Tuning an antibody against ISG15

The target is a ubiquitin-like domain of human ISG15, an interferon-induced protein. The antibody Fv sits on its C-terminal tail and two neighboring loops.

Target sequence: DEPLSILVRNNKGRSSTYEVRLTQTVAHLKQQVSGLEGVQDDLFWLTFEGKPLEDQLPLGEYGLKPLSTVFMNLRLRGG

Starting antibody: VH: QVQLVQSGAEVKKPGSSVKVSCKASGYISDYDENHWVRQAPGQGLEWIGVILPEYGLTAYNQKFKGRATITADKSTSTAYMELSSLRSEDTAVYYCAREVFYEGRPGESSMVWGQGTLVTVSS VL: QIQLTQSPSSLSASVGDRVTITCSASSSVNLDYWYQQKPGKAPKAWIYKTSKLQSGVPSRFSGSGSGTDYTLTISSLQPEDFATYYCQQLDKSPSTFGGGTKVEIK

A model of the two together, with the target as the first chain:
């Protein structure tokens, strides 16, 4: 349960570093991204290696390593 | 404050198409989403679809699959909804509605509605 | 798709009454908006994110709920509250509205 740094690439192609724990949920990471990017967490979803990250699952389910890049994708509300 | 002005009422024959426009004025953000909703006379509200104009992303209610096309022209701040193969049951007031997100006020939103466009389909 | 069932479909109440309108979802969703619509007019956003009042909405209105069960409450009904109220979810595809609740003043 030690912290690691990952990258999240936003919808404009800019990456930012986040300190995370593999035991935390995807939802918690989305809150961190929302805070930094100023975009409400219900307006985006995250992917890693082409797989959508599910809010309720821990990050450890997805095989993140130090400096892994997670992608931020905008969500159409209702769509 | 955002205002939406829609094109005027239309009378159409079955089998034809209609294209309704919705011009936005005022503050417009990259994350605003333009929805289309209709209301048949005396009935409730039915969602048709949505566009995120900045990125051209669309999604549609499957009920209208193949008949509805939603587009936007960023240079004129205008969204469009085209409905083809019209039937009498498509008679309704068609609304555009824009979900507005405030850059400096996270967590706040509003839904701004146009005045509506009556489309009447009759033989 | 998510069905939103509003109850009652209509009601008649006196000025000063407490009015409660429910919006029940067929499965768990976030309820994104309540709208007020008067005859011949477009809907107006009234409550967003389940419980937050839009600007200019009187404090006698409130919203609450989670999961499948949501309510809009008017603590002391006023004559200007005569309207039809609709709930909407934007959480699941396709977006859906409740069938509406018409509020009439006795």
């Amino acid at each position: 349960d030690e912290p690691l740094s990952i990258l999240v690439r936003n919808n404009k192609g800019r990456s930012s570093t986040y300190e995370v724990r593999l035991t935390q949920t995807v939802a918690h990471l989305k809150q961190q991204v929302s805070g930094l990017e100023g975009v409400q967490d219900d307006l985006f979803w995250l992917t890693f290696e082409g797989k959508p990250l599910e809010d309720q699952l821990p990050l450890g389910e997805y095989g993140l390593k130090p400096l892994s890049t997670v992608f931020m994708n905008l969500r159409l509300r209702g769509g | 404050q955002v205002q939406l002005v829609q094109s005027g009422a239309e009378v159409k024959k079955p089998g034809s198409s209609v294209k309704v426009s919705c011009k936005a004025s005022g503050y417009i953000s990259d994350y605003d989403e333009n929805h289309w909703v209709r209301q048949a006379p005396g009935q409730g509200l039915e969602w048709i679809g949505v566009i995120l104009p900045e990125y051209g992303l669309t999604a549609y209610n499957q009920k209208f699959k193949g008949r509805a096309t939603i587009t936007a022209d960023k240079s004129t701040s205008t969204a469009y909804m085209e409905l083809s193969s019209l039937r009498s049951e498509d008679t309704a007031v068609y609304y555009c509605a824009r979900e507005v997100f405030y850059e400096g006020r996270p967590g706040e939103s509003s839904m701004v509605w146009g005045q509506g466009t009556l489309v009447t389909v009759s033989s | 798709q998510i069905q939103l069932t509003q109850s009652p479909s209509s009601l008649s109440a006196s000025v000063g009454d407490r009015v409660t309108i429910t919006c029940s979802a067929s499965s768990s969703v976030n309820l994104d908006y309540w709208y007020q619509q008067k005859p011949g007019k477009a809907p107006k956003a009234w409550i967003y994110k389940t419980s937050k009042l839009q600007s200019g909405v009187p404090s006698r209105f409130s919203g609450s709920g989670s999961g499948t069960d949501y309510t809009l409450t008017i603590s002391s009904l006023q004559p200007e509250d005569f309207a039809t109220y609709y709930c909407q979810q934007l959480d699941k595809s396709p977006s859906t509205f409740g069938g509406g609740t018409k509020v009439e003043i006795k």

Every structure and effect on binding here is computed by a predictive model, not measured. Numbering is sequential along each chain; H: and L: mark the antibody's heavy and light chains, and unprefixed residues are the target's. Each trial mutates the template, the best design so far.

What happens with H:Leu52 to Met and H:Glu99 to Gln, when the leucine rests on Leu74 and the glutamate forms a salt bridge with Arg77? Predicted binding is probably weaker, so the template stays. The methionine shifts to Leu76, and the neutral glutamine hardly reaches Arg77. Losing the charge pair may be the cost, though neither mutation is tested alone.

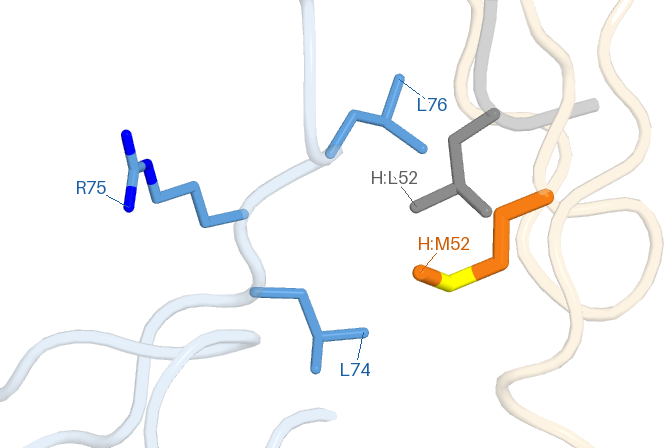
H:Leu52 to Met near Leu74, Arg75 and Leu76, with the old side chain gray, the new one orange and target residues blue. Throughout, dashed lines are the polar contacts of just the one model drawn; the discussion ignores those that don't recur across predictions.

H:Glu33 touches Leu76 and hydrogen-bonds to the Arg77 backbone, while H:Tyr55 bonds to Asn11 and touches Leu74. What about H:Glu33 to Gln with H:Tyr55 to Phe? This design is predicted to bind far better and becomes the template. Glutamine bonds to the backbones of both Arg75 and Arg77, plausibly because its amide can donate as well as accept hydrogen bonds. Phenylalanine lies against Asn11, Lys12 and Leu74, and H:Glu54 gains a salt bridge to Lys12.

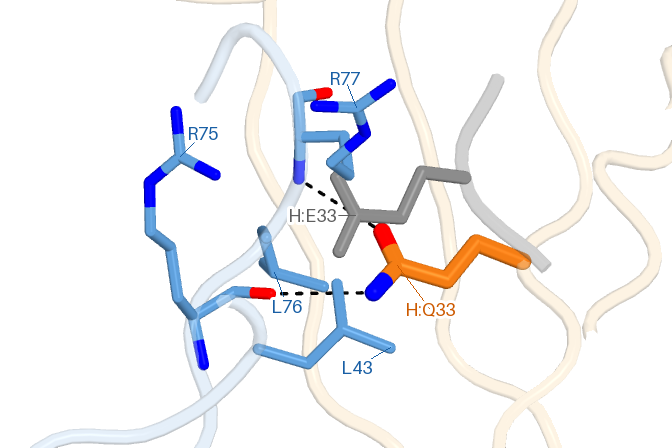
H:Glu33 to Gln beside Leu43, Arg75, Leu76 and Arg77.

How do H:Leu57 to Glu, H:Ala59 to Val and H:Glu103 to Tyr fare, at positions touching Leu76, Gly79 and Gly38 respectively? Predicted binding is about the same, and the template stands. Glutamate still meets Leu76, valine adds contact there, and tyrosine extends to Ser34 and Gly35. A lost backbone bond between L:Ser95 and Gly78 may offset the added surface.

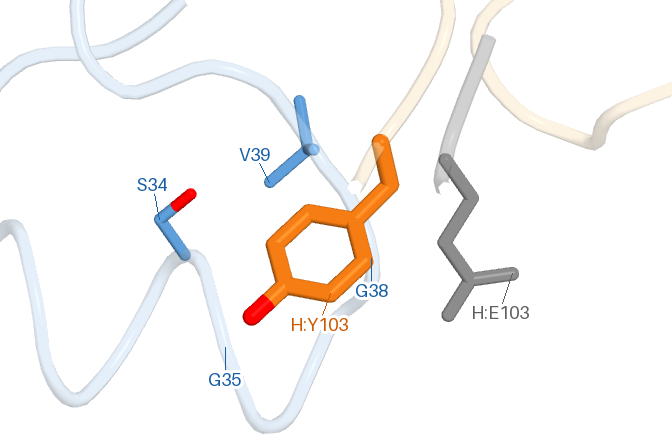
H:Glu103 to Tyr near Ser34, Gly35, Gly38 and Val39.

H:Ile28 has no lasting target contact, and H:Tyr102 grazes Gln40. What follows from H:Ile28 to Thr and H:Tyr102 to Arg? The predicted effect is roughly neutral, and neither is kept. Both new residues remain peripheral, which probably explains it.

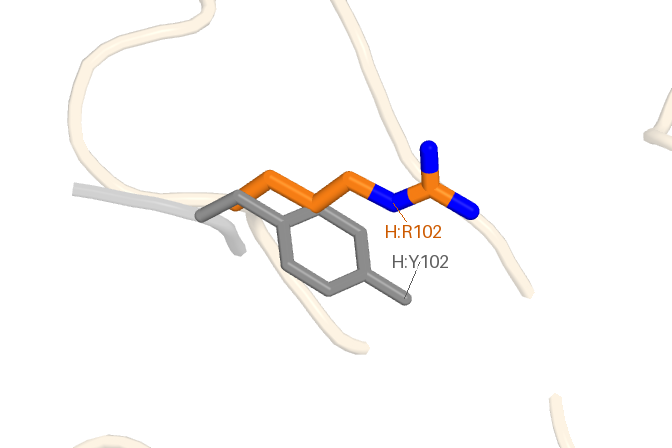
H:Tyr102 to Arg, with no target residue near enough to show.

What if H:Gln33 to Glu, at the residue bonding to the tail's backbone, accompanies H:Glu103 to Ala, which sits against Gly38? Predicted binding is slightly weaker, leaving the template unchanged. Alanine still touches Gly38, but glutamate loses the Arg75 backbone bond, suggesting that the amide's donor matters.

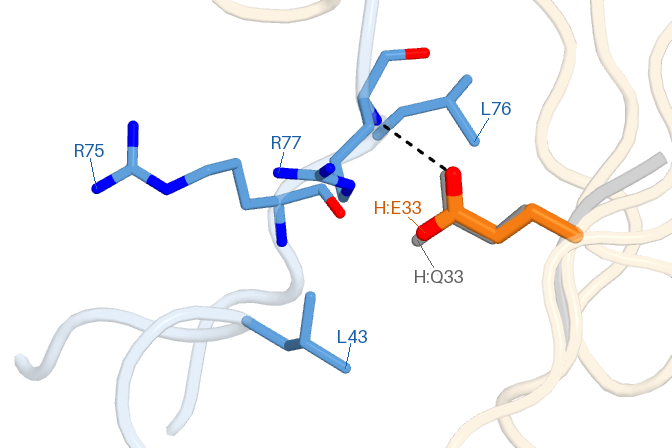
H:Gln33 to Glu beside Leu43, Arg75, Leu76 and Arg77.

H:Gly107 just brushes Gln40, as L:Tyr33 does Arg77. What do H:Gly107 to Thr and L:Tyr33 to Asp bring? The variant is less likely to bind, by the model, and is dropped. The threonine's backbone bonds to Gln40 and the aspartate pairs with Arg77, but L:Asp32 loses its own bridge to that arginine. The added acid seems merely to displace an existing partner.

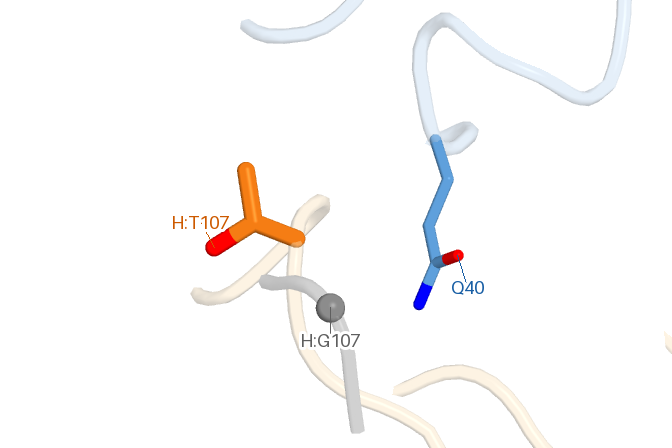
H:Gly107 to Thr next to Gln40.

H:Gln33 holds the tail's backbone, H:Leu52 covers Leu74 and Leu76, and H:Gly107 skims Gln40. How about H:Gln33 to Tyr, H:Leu52 to Val and H:Gly107 to Arg? Predicted binding hardly changes, so the template remains. Tyrosine keeps the Arg75 backbone bond but not the one to Arg77, and the shorter valine nearly loses both leucines. Arginine forms salt bridges with Asp41 and Asp42, perhaps balancing those losses.

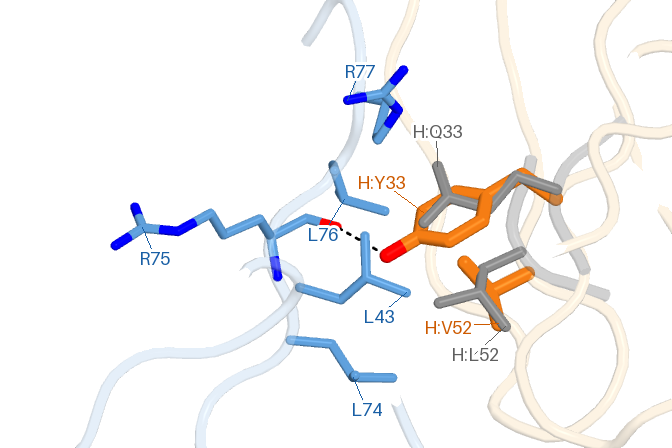
H:Gln33 to Tyr and H:Leu52 to Val, with Leu43 and Leu74 through Arg77.

H:Tyr102 grazes Gln40, while the backbones of H:Glu108 and L:Ser95 bond to Gln40 and Gly78 respectively. What comes of H:Tyr102 to Arg, H:Glu108 to Arg and L:Ser95 to Gly? The predicted effect is slightly positive, and all three enter the template. Both backbone bonds persist, and H:Arg102 adds its own to Gln40. Positive charge may suit a loop carrying Asp41 and Asp42, but neither arginine forms a salt bridge, and no single mutation can take the credit.

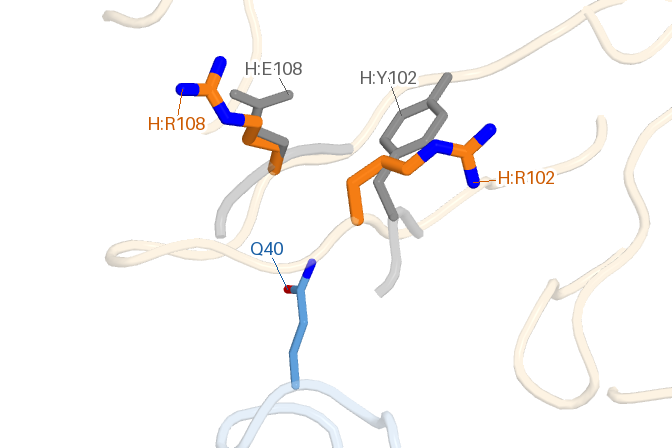
H:Glu108 to Arg and H:Tyr102 to Arg around Gln40.

With those backbone bonds to Gln40 and Gly78 in place, what do H:Arg108 to Ser and L:Gly95 to His do? The design is predicted to bind far worse and is set aside. Both bonds disappear. Histidine instead engages Arg77, which loses its packing against H:Gln33 and H:His35. A bulky ring probably crowds the tail where serine or glycine leaves room, although the heavy-chain mutation may contribute.

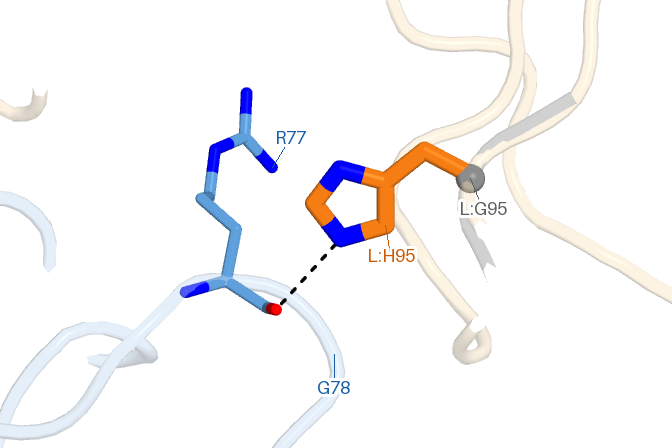
L:Gly95 to His near Arg77 and Gly78, with the old binder overlaid on the new pose.

H:Phe101 lies against Gln40, Leu43 and Arg77, while L:Tyr33 and L:Lys92 lightly touch Arg77 and Gly78 respectively. What about H:Phe101 to Met, L:Tyr33 to Arg and L:Lys92 to Leu? Predicted binding is weaker, and none is retained. Methionine gives up Arg77, the leucine stays marginal, and the new arginine puts positive charge beside Arg77. Repulsion and lost packing are both plausible causes.

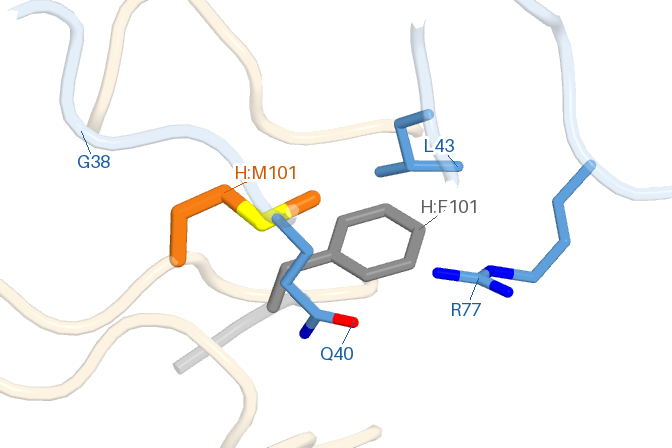
H:Phe101 to Met among Gly38, Gln40, Leu43 and Arg77.

How does the template respond to H:Gln33 to Glu and H:Arg108 to Glu, at positions bonding to the tail's backbone and Gln40? The predicted effect is negative, so both are discarded. H:Glu108 keeps the Gln40 bond, but H:Glu33 again lacks the one to Arg75. This supports a preference for the amide, though the charge reversal could also count.

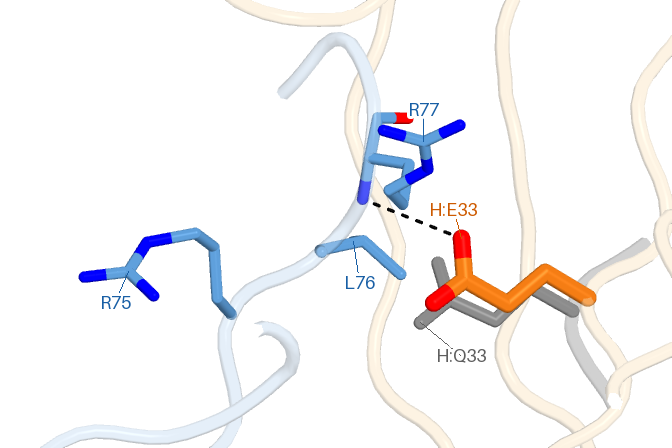
H:Gln33 to Glu alongside Arg75, Leu76 and Arg77.

H:Glu54 pairs with Lys12, and H:Phe101 contacts Gln40, Leu43 and Arg77. What results from H:Glu54 to Asp and H:Phe101 to Tyr? The variant is about as likely to bind, by the model, and the template holds. Aspartate preserves the salt bridge, and tyrosine keeps Gln40 and Leu43, though not Arg77. Conserving the charge and the ring appears sufficient.

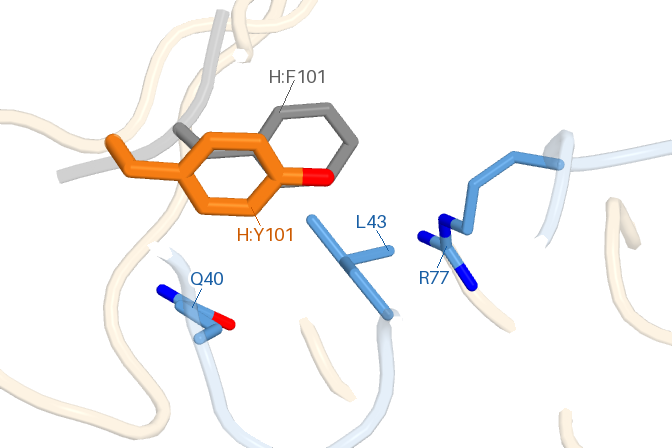
H:Phe101 to Tyr with Gln40, Leu43 and Arg77.

H:Tyr31 bonds to Glu37 and rests on Gly38, Val39 and Leu74, while L:Asp91 holds Arg75 by a salt bridge and a backbone bond. What of H:Tyr31 to Arg with L:Asp91 to Trp? This pair is predicted to bind worse and is left behind. Arginine only bonds to the Gly38 backbone, and tryptophan leaves Arg75, scarcely reaching Asp42. Losing aromatic cover over the hydrophobic patch is a likely cost.

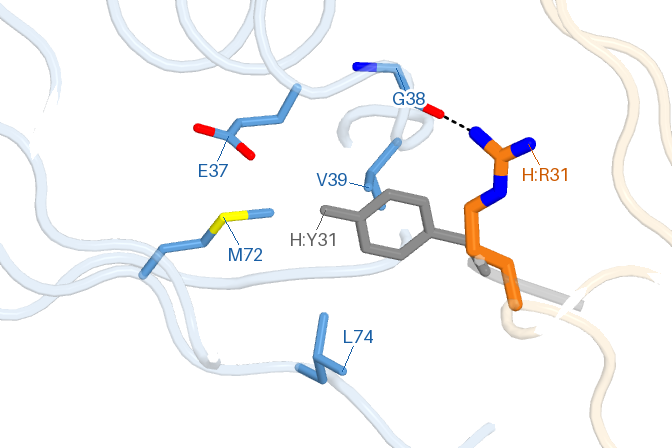
H:Tyr31 to Arg near Glu37, Gly38, Val39, Met72 and Leu74.

What happens with H:Leu52 to Tyr, over Leu74 and Leu76, and L:Asp91 to Tyr, at the partner of Arg75? Predicted binding is slightly stronger, and this becomes the template. L:Tyr91 makes no stable contact, but H:Tyr52 spans Leu74, Arg75 and Leu76 and bonds to the Arg75 backbone. That grip may outweigh the lost salt bridge.

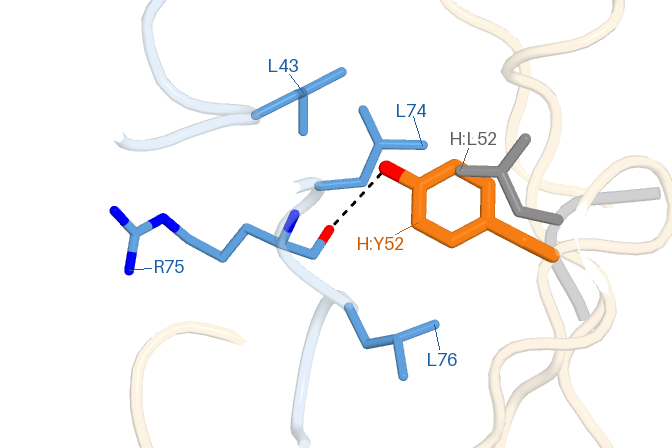
H:Leu52 to Tyr beside Leu43, Leu74, Arg75 and Leu76.

H:Tyr52 now lies along the tail, and the H:Arg108 backbone bonds to Gln40. How do H:Tyr52 to Leu and H:Arg108 to Thr compare? The predicted effect is negative, so the template stays. Threonine keeps the Gln40 bond, though H:Arg102 loses its own. Leucine touches Leu74 and Leu76 but has no hydroxyl to offer Arg75, which may explain the decline.

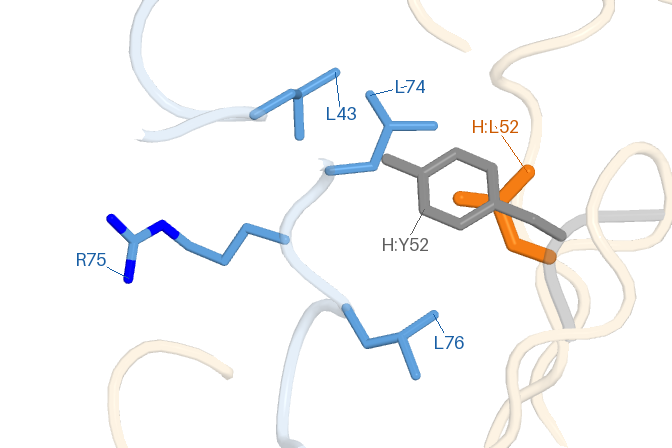
H:Tyr52 to Leu beside Leu43, Leu74, Arg75 and Leu76.

The best design overall carries H:Gln33, H:Tyr52, H:Phe55, H:Arg102, H:Arg108, L:Tyr91 and L:Gly95. It is predicted to bind far better than the start, with moderate confidence in the modelled interface.

Final antibody: VH: QVQLVQSGAEVKKPGSSVKVSCKASGYISDYDQNHWVRQAPGQGLEWIGVIYPEFGLTAYNQKFKGRATITADKSTSTAYMELSSLRSEDTAVYYCAREVFREGRPGRSSMVWGQGTLVTVSS VL: QIQLTQSPSSLSASVGDRVTITCSASSSVNLDYWYQQKPGKAPKAWIYKTSKLQSGVPSRFSGSGSGTDYTLTISSLQPEDFATYYCQQLYKSPGTFGGGTKVEIK

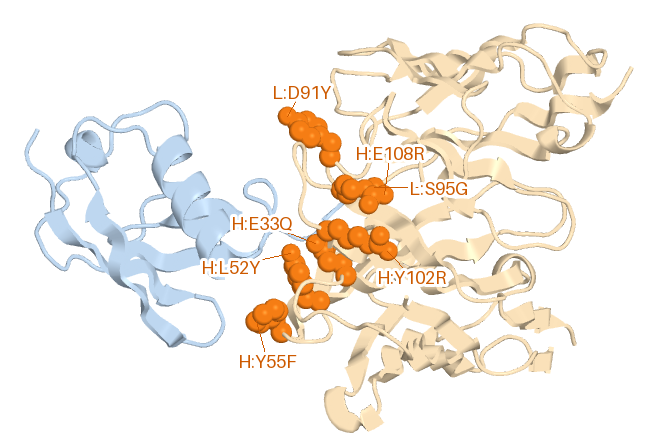
The final complex, with the target pale blue, the antibody pale orange and side chains that differ from the start as orange spheres.

The predictions favor a binder that holds the tail's backbone while covering its leucines: an amide at H:33, tyrosine at H:52, and hydrophobic support from H:Val50 and H:Leu57. They favor aromatic rings at H:31, H:55 and H:101 against the neighboring loops, with acids at H:99 and L:32 for Arg77 and at H:30 and H:54 for Lys12. Gln40 is held by backbone bonds from H:102 and H:108, and a small residue at L:95 leaves room for Gly78. Mutations came in groups, so the cautions are inferences: avoid bulk at L:95, an acid at H:33, either charge at L:33, and loss of the rings at H:31 and H:101.